# Design review: a minibinder for a bacterial transcriptional regulator

The binder covered a surface of strands, a neighbouring helix and several loops on its target, a bacterial transcriptional regulator. This surface mixed hydrophobic side chains with polar and charged ones.

Target sequence: MERLYLVLQSQITELFEAGKVKEVTIERVSLKKWYPVFQIDDEQLGQIACSIRVNKEHELRTWADLRLLAEFLKDKCGVEECRLNLQSTEDSE

Starting binder, 93 residues: QFLELKLIDGTNIKIPYKEEKDGSLKYAKSKETYNSKGIKIIIKLEPPKVKDPKKYWVIVDINGVEADFYAFFDKESIKIGILLAYKKAAAHQ

In silico complex, binder last:
């Protein structure tokens, strides 16, 4: 699995507005613990994968409700389409 | 030896480091400089605590506006961390 850089939601919005987000995939840690993965292609950053961190901690932000995550991606991040990966990252030991 | 990177405004940064006997890298804890517009930039690097080896604290302060990022140990992750933190702090100027 590639490295996952955790950024603030506002940073994702800025990257979308700049046209730097090339792909969005919804993944999950476990049941009811979903998170988005943004594939970034930027001149300065290179090709990196990002997700959203909890503001005060450098910790992956997760959603229990997939519907709420989808609304968040549309309303806050400007995502129009994404892939859904149902395999749990916790189970790929 | 120096960790070199170019910030989004074109400012070049050189952060001193030396290789320890065990192969690890020790970066200067702080780098203070000015960008081409005369704005003060401070980059602070703290190594992670032993119990949390996946996180390396990167702080960028631009004229009193701070942004932070936790990165991994290697040079590329530190560069990406600095770039992400700088981008966030610069957006609030």
């Amino acid at each position: 699995m590639e490295r996952l850089y955790l950024v603030l939601q506002s940073q994702i919005t800025e990257l979308f507005e700049a046209g730097k987000v090339k792909e969005v995939t919804i993944e999950r840690v476990s049941l009811k613990k979903w998170y988005p993965v943004f594939q970034i292609d930027d001149e300065q950053l290179g090709q990196i994968a990002c997700s959203i961190r909890v503001n005060k901690e450098h910790e992956l932000r997760t959603w229990a409700d997939l519907r709420l995550l989808a609304e968040f991606l549309k309303d806050k991040c400007g995502v129009e389409e994404c892939r859904l990966n149902l395999q749990s990252t916790e189970d790929s030991e | 030896q120096f960790l070199e990177l170019k910030l989004i405004d074109g400012t070049n940064i050189k952060i001193p480091y030396k290789e320890e006997k065990d192969g690890s890298l020790k970066y200067a804890k702080s780098k203070e400089t000015y960008n081409s517009k005369g704005i003060k930039i401070i980059i602070k690097l703290e190594p992670p605590k032993v119990k949390d080896p996946k996180k390396y604290w990167v702080i960028v302060d631009i004229n009193g506006v701070e942004a932070d990022f936790y990165a991994f140990f290697d040079k590329e992750s530190i560069k990406i961390g600095i770039l992400l933190a700088y981008k966030k702090a610069a957006a609030h100027q």

All structures and outcomes here were computed, and none was checked by experiment. Each round mutated the best design so far and was compared with it.

## Round 1: position 69

With F to L at position 69, the complex was predicted to form far less readily. Binder F69, on a strand, had rested against target Y5, and the variant could not be placed reliably. The ring probably helped anchor this starting design, which was retained.

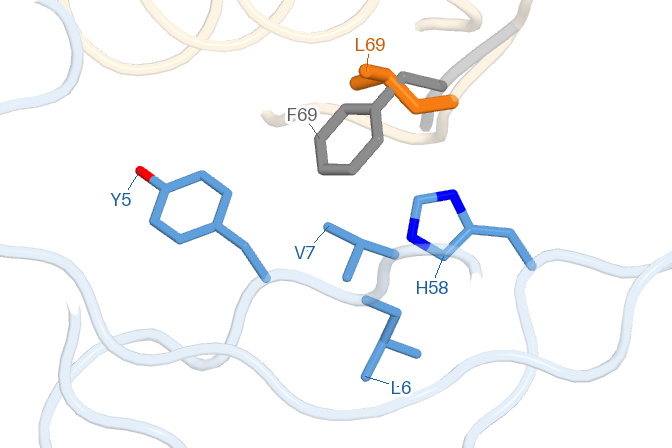
F to L at position 69, overlaid on the earlier pose, with the old side chain gray, the new one orange and target Y5, L6, V7 and H58 blue. Here and below, any dashes link polar atoms that lie close in one sampled model; the text goes by what most predictions agree on, which may be fewer bonds.

## Round 2: positions 72, 74, 77 and 88

Together, F to Q at position 72, D to R at 74, S to A at 77 and K to L at 88 were expected to weaken binding. Binder F72 had lain against target R3, and D74 had formed a salt bridge with it. An arginine at 74 might repel R3, but no dependable model of the complex emerged.

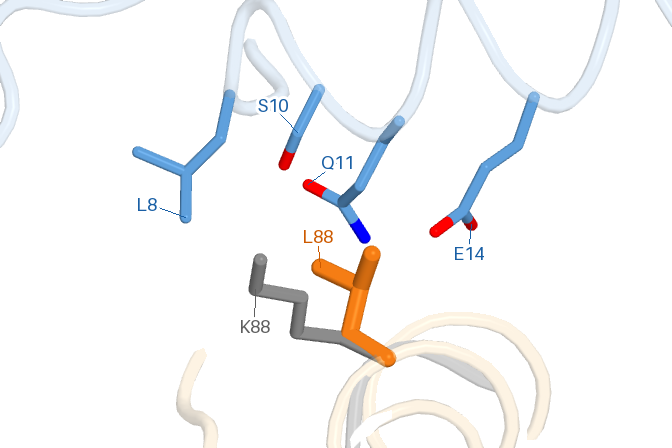
K to L at position 88, overlaid on the earlier pose near target L8, Q11 and E14.

## Round 3: positions 87 and 88

For K to M at position 87 with K to F at 88, predicted binding moved upward. On the binder's helix, K87 had only grazed target E14 and L15, whereas M87 settled against target L45. Position 88 went from touching target L8 and Q11 to covering Q11, E14 and L15. Hydrophobic side chains plausibly suited this leucine-bearing surface better than lysines. Both mutations were carried forward.

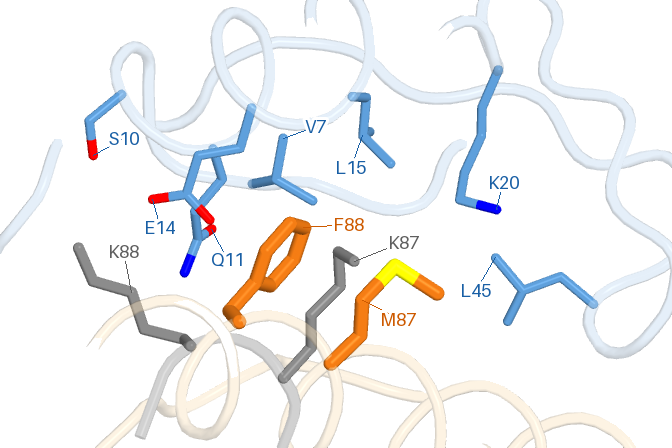
K to M at position 87 and K to F at 88, with target Q11, E14, L15 and L45.

## Round 4: position 88

With F to L at position 88, the modelled binder gripped the target worse. Leucine still met target Q11 and L15 but missed E14, suggesting that the broader ring covered this helix better. F88 stayed.

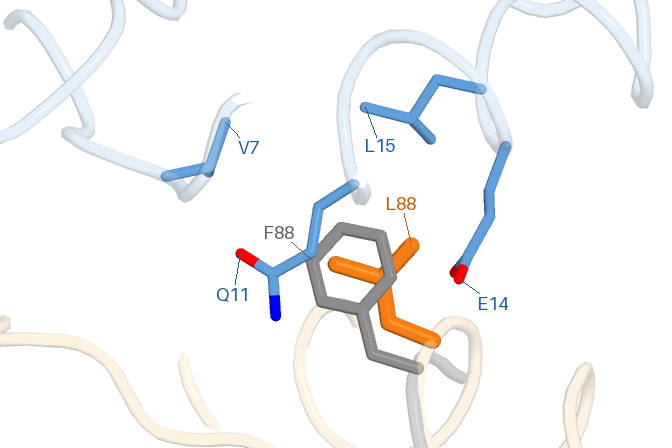
F to L at position 88, with target Q11, E14 and L15.

## Round 5: positions 72, 74, 80 and 84

After F to M at position 72, D to H at 74, I to Q at 80 and L to E at 84, the complex was predicted to form far less readily. No convincing placement was found. Binder I80 and L84 had covered target Y5, L45 and I48, where burying polar groups would probably be costly. The acidic partner of target R3 was also gone.

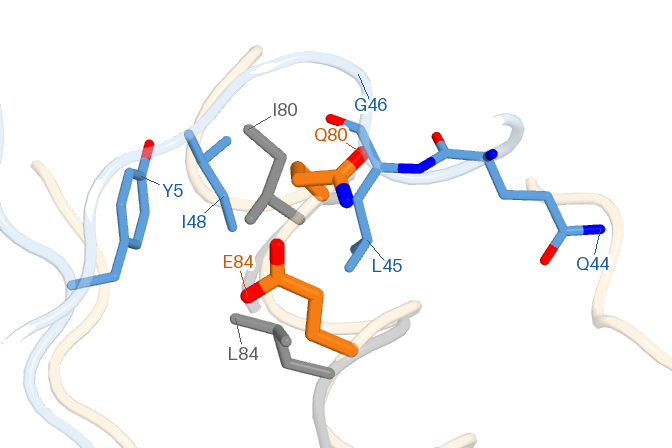
I to Q at position 80 and L to E at 84, overlaid on the earlier pose near target Y5, L45 and I48.

## Round 6: positions 72 and 84

F to I at position 72 with L to F at 84 was expected to weaken binding. Binder F84 added target Y5, L15 and C50 to the L45 and I48 that leucine had touched. However, I72 lost the ring's hold on target R3 and Y5, which may have outweighed that gain.

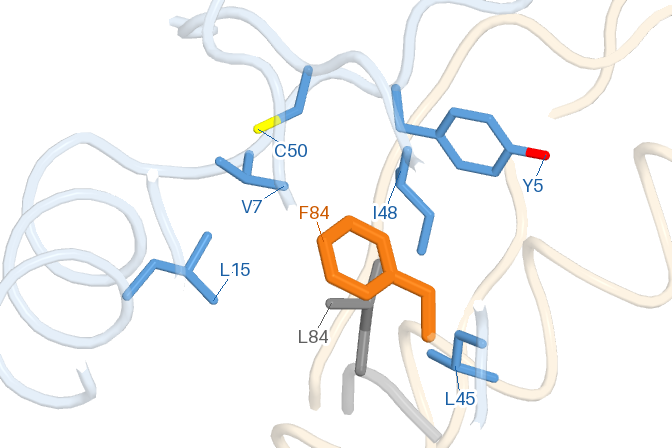
L to F at position 84, with target Y5, L15, L45, I48 and C50.

## Round 7: positions 69 and 84

For F to Y at position 69 with L to M at 84, computed binding went down. Both positions kept their partners, and binder Y69 added a hydrogen bond to the backbone of target L6. Binder F72 slipped off target Y5, but the contacts otherwise offered little explanation.

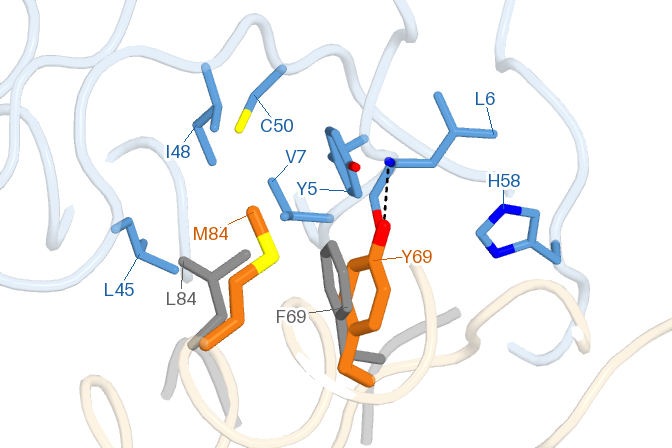
F to Y at position 69 and L to M at 84, with target Y5, L6, V7, L45 and I48.

## Round 8: position 55

With K to V at position 55, the binder was predicted to grip the target better. The lysine had no lasting partner, while valine sat against target H58. Binder Y70 also gained contacts with target R53 and K56. Valine favors strands and may have steadied this one while adding a compact contact. It was carried forward.

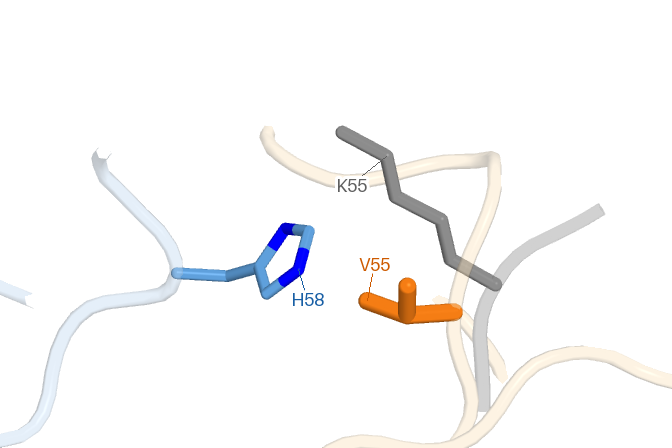
K to V at position 55, with target H58.

## Round 9: positions 51 and 88

After K to N at position 51 and F to W at 88, the complex was expected to form less readily. Binder N51 gave up a salt bridge to target E57, and W88 kept target Q11 but lost E14 and L15. Either loss could have been responsible.

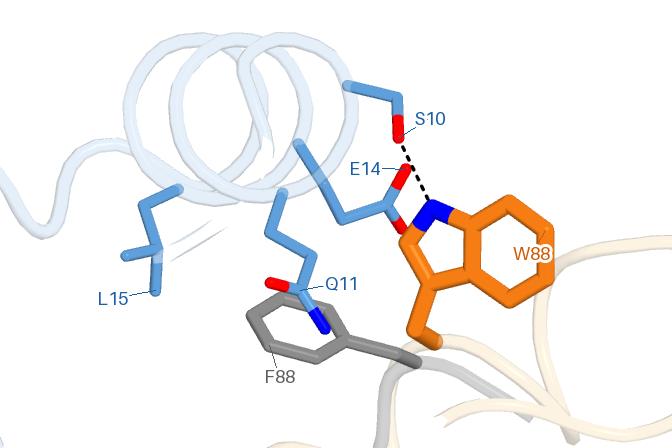
F to W at position 88, with target Q11, E14 and L15.

## Round 10: positions 52 and 87

D to K at position 52 with M to L at 87 was predicted to weaken binding. Removing binder D52 took away a like charge near target E57, but K52 found no stable partner. Binder M87 had by now leaned on target K20, whereas L87 only brushed target L15, perhaps for lack of reach.

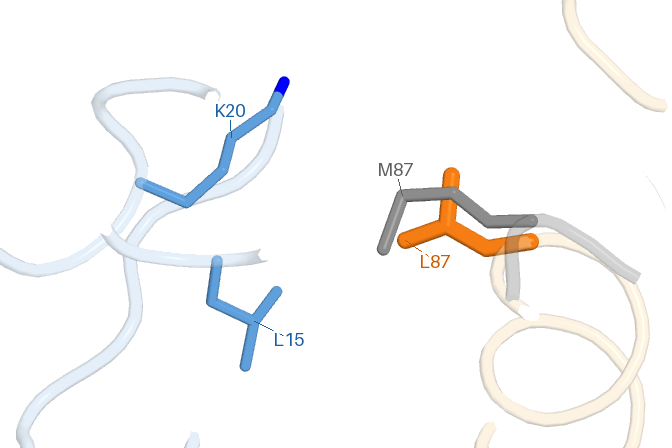
M to L at position 87, with target L15 and K20.

## Round 11: positions 51, 69, 70 and 71

For K to R at position 51, F to Y at 69, Y to F at 70 and A to Y at 71, predicted binding fell sharply. Binder R51 preserved the salt bridge to target E57, but the strand changed partners. Binder F70 took over target V7 from position 69, and Y71 took over target K56, E57 and H58 from position 70. The strand seemed to have slid into a poorer alignment.

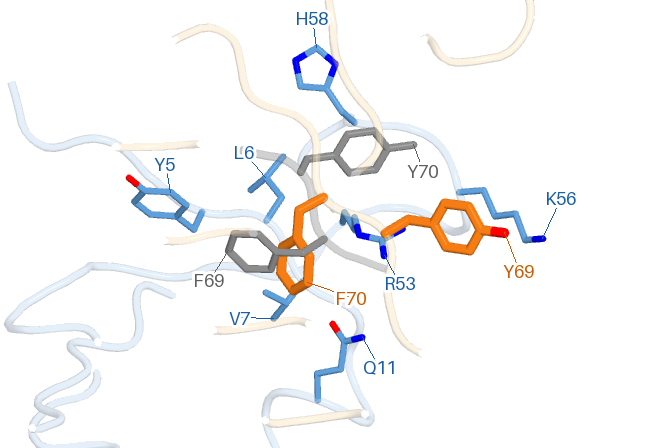
F to Y at position 69 and Y to F at 70, with target Y5, V7, R53 and H58.

## Round 12: positions 8, 77, 80 and 88

With I to Q at position 8, S to I at 77, I to F at 80 and F to H at 88, the computed grip was far worse. The variant's position on the target was uncertain. Binder S77 had hydrogen-bonded to target Y5, which isoleucine's side chain cannot do, and F80 may have crowded the same tyrosine. No single cause was isolated.

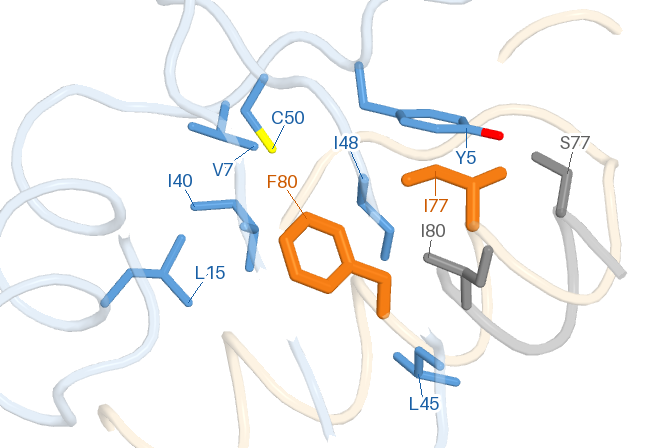
S to I at position 77 and I to F at 80, with target Y5, L45 and I48.

## Round 13: positions 68 and 72

After D to T at position 68 and F to P at 72, the complex was predicted to form far less readily. Binder P72 still touched target R3 and Y5, but T68 held target R53 through a backbone hydrogen bond, without the salt bridge. The binder shifted, and its V55 left target H58, possibly because that charge pair was missing.

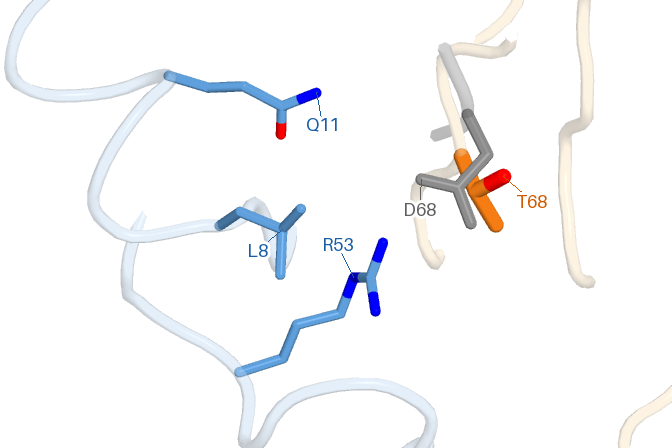
D to T at position 68, with target L8, Q11 and R53.

## Round 14: position 74

D to V at position 74 was expected to weaken binding greatly. The salt bridge to target R3 gave way to a glancing contact, the binder moved, and its F69 came off target Y5. This charge pair apparently helped hold the neighbouring strand in place.

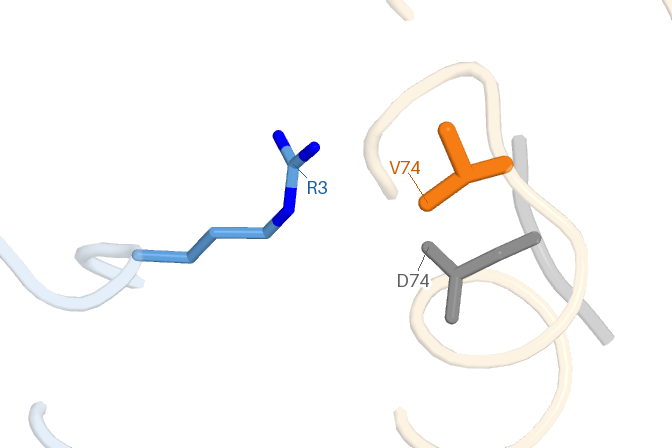
D to V at position 74, with target R3.

## Round 15: position 72

For F to P at position 72 alone, modelled binding dropped steeply. Phenylalanine had covered target R3 and Y5, while proline only skimmed target R3 and H58. Binder Y70 and S77 lost their hydrogen bonds to target K56 and Y5, respectively. In this setting, proline seemed to seat poorly.

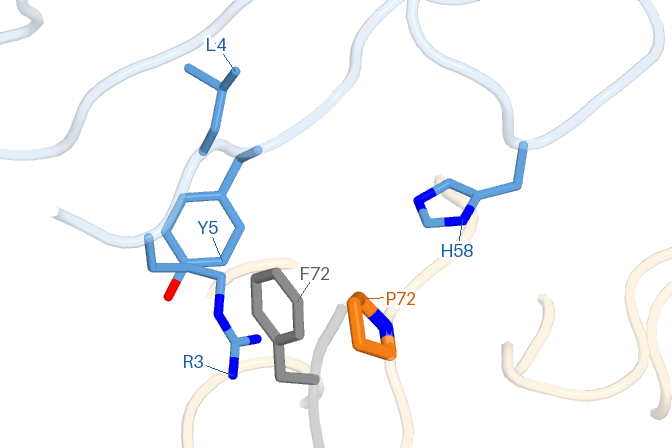
F to P at position 72, with target R3, L4, Y5 and H58.

## Round 16: positions 69, 72, 87 and 92

With F to L at position 69, F to P at 72, M to W at 87 and H to R at 92, the binder was predicted to grip better. Binder W87 spread beyond target K20 to E14, L15 and A18, and R92 turned a hydrogen bond with target E14 into a salt bridge. Binder L69 kept target V7 but released Y5, while P72 nestled against target R3, L4 and Y5. Binder Y70 gained a backbone-to-backbone hydrogen bond with target L6.

L69 and P72 had each fared badly alone. The new helix contacts may have compensated, or the two smaller residues together may have let the strands pair. All four mutations were carried forward.

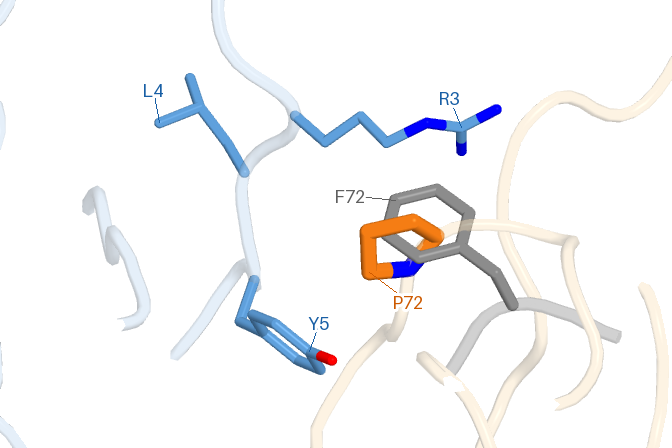
F to P at position 72, with target R3, L4 and Y5.

## Round 17: positions 68 and 74

After D to W at position 68 and D to V at 74, the complex was expected to form less readily. Binder W68 kept the backbone hydrogen bonds to target Q11 and R53, but the salt bridges to target R53 and R3 both disappeared, a likely cause.

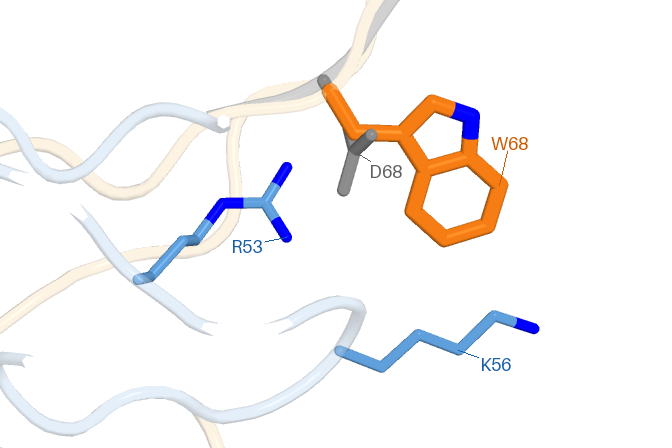
D to W at position 68, with target R53 and K56.

## What this target wanted from a binder

The best design came from round 16 and was predicted to bind far better than the start. It carried V55, L69, P72, W87, F88 and R92.

Final sequence: QFLELKLIDGTNIKIPYKEEKDGSLKYAKSKETYNSKGIKIIIKLEPPKVKDPKVYWVIVDINGVEADLYAPFDKESIKIGILLAYWFAAARQ

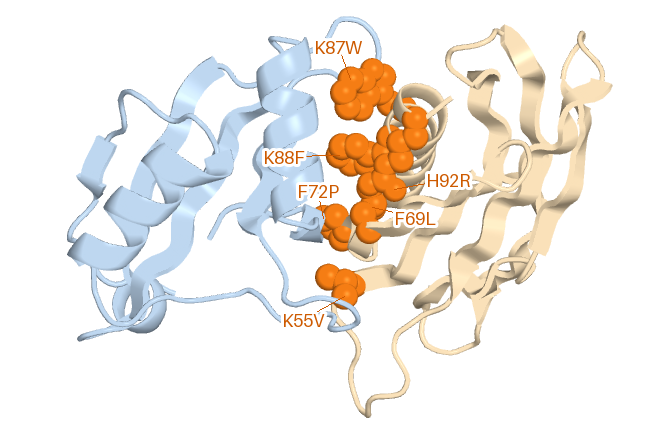
The whole final complex, with the target pale blue, the binder pale orange and the side chains that differ from the start as orange spheres.

The predictions favored a binder strand running along target Y5 to V7 with an acid near each end: D68 for target R53 and D74 for target R3. Only D74 was tested alone. Binder Y70 and a compact V55 covered the loop around target H58.

On the binder's helix, they favored a small polar S77 beside target Y5, and aliphatic I80 and L84 over target Y5, L45 and I48. Aromatic W87 and F88 covered the target's helix, with a positive R92 beside target E14.

Variants that removed either acid, put polar or aromatic residues at 80 or 84, or replaced F88 all had weaker predicted binding, though most carried other mutations too. L69 and P72 were favored only together and alongside W87 and R92, so the predictions argued against introducing either one alone.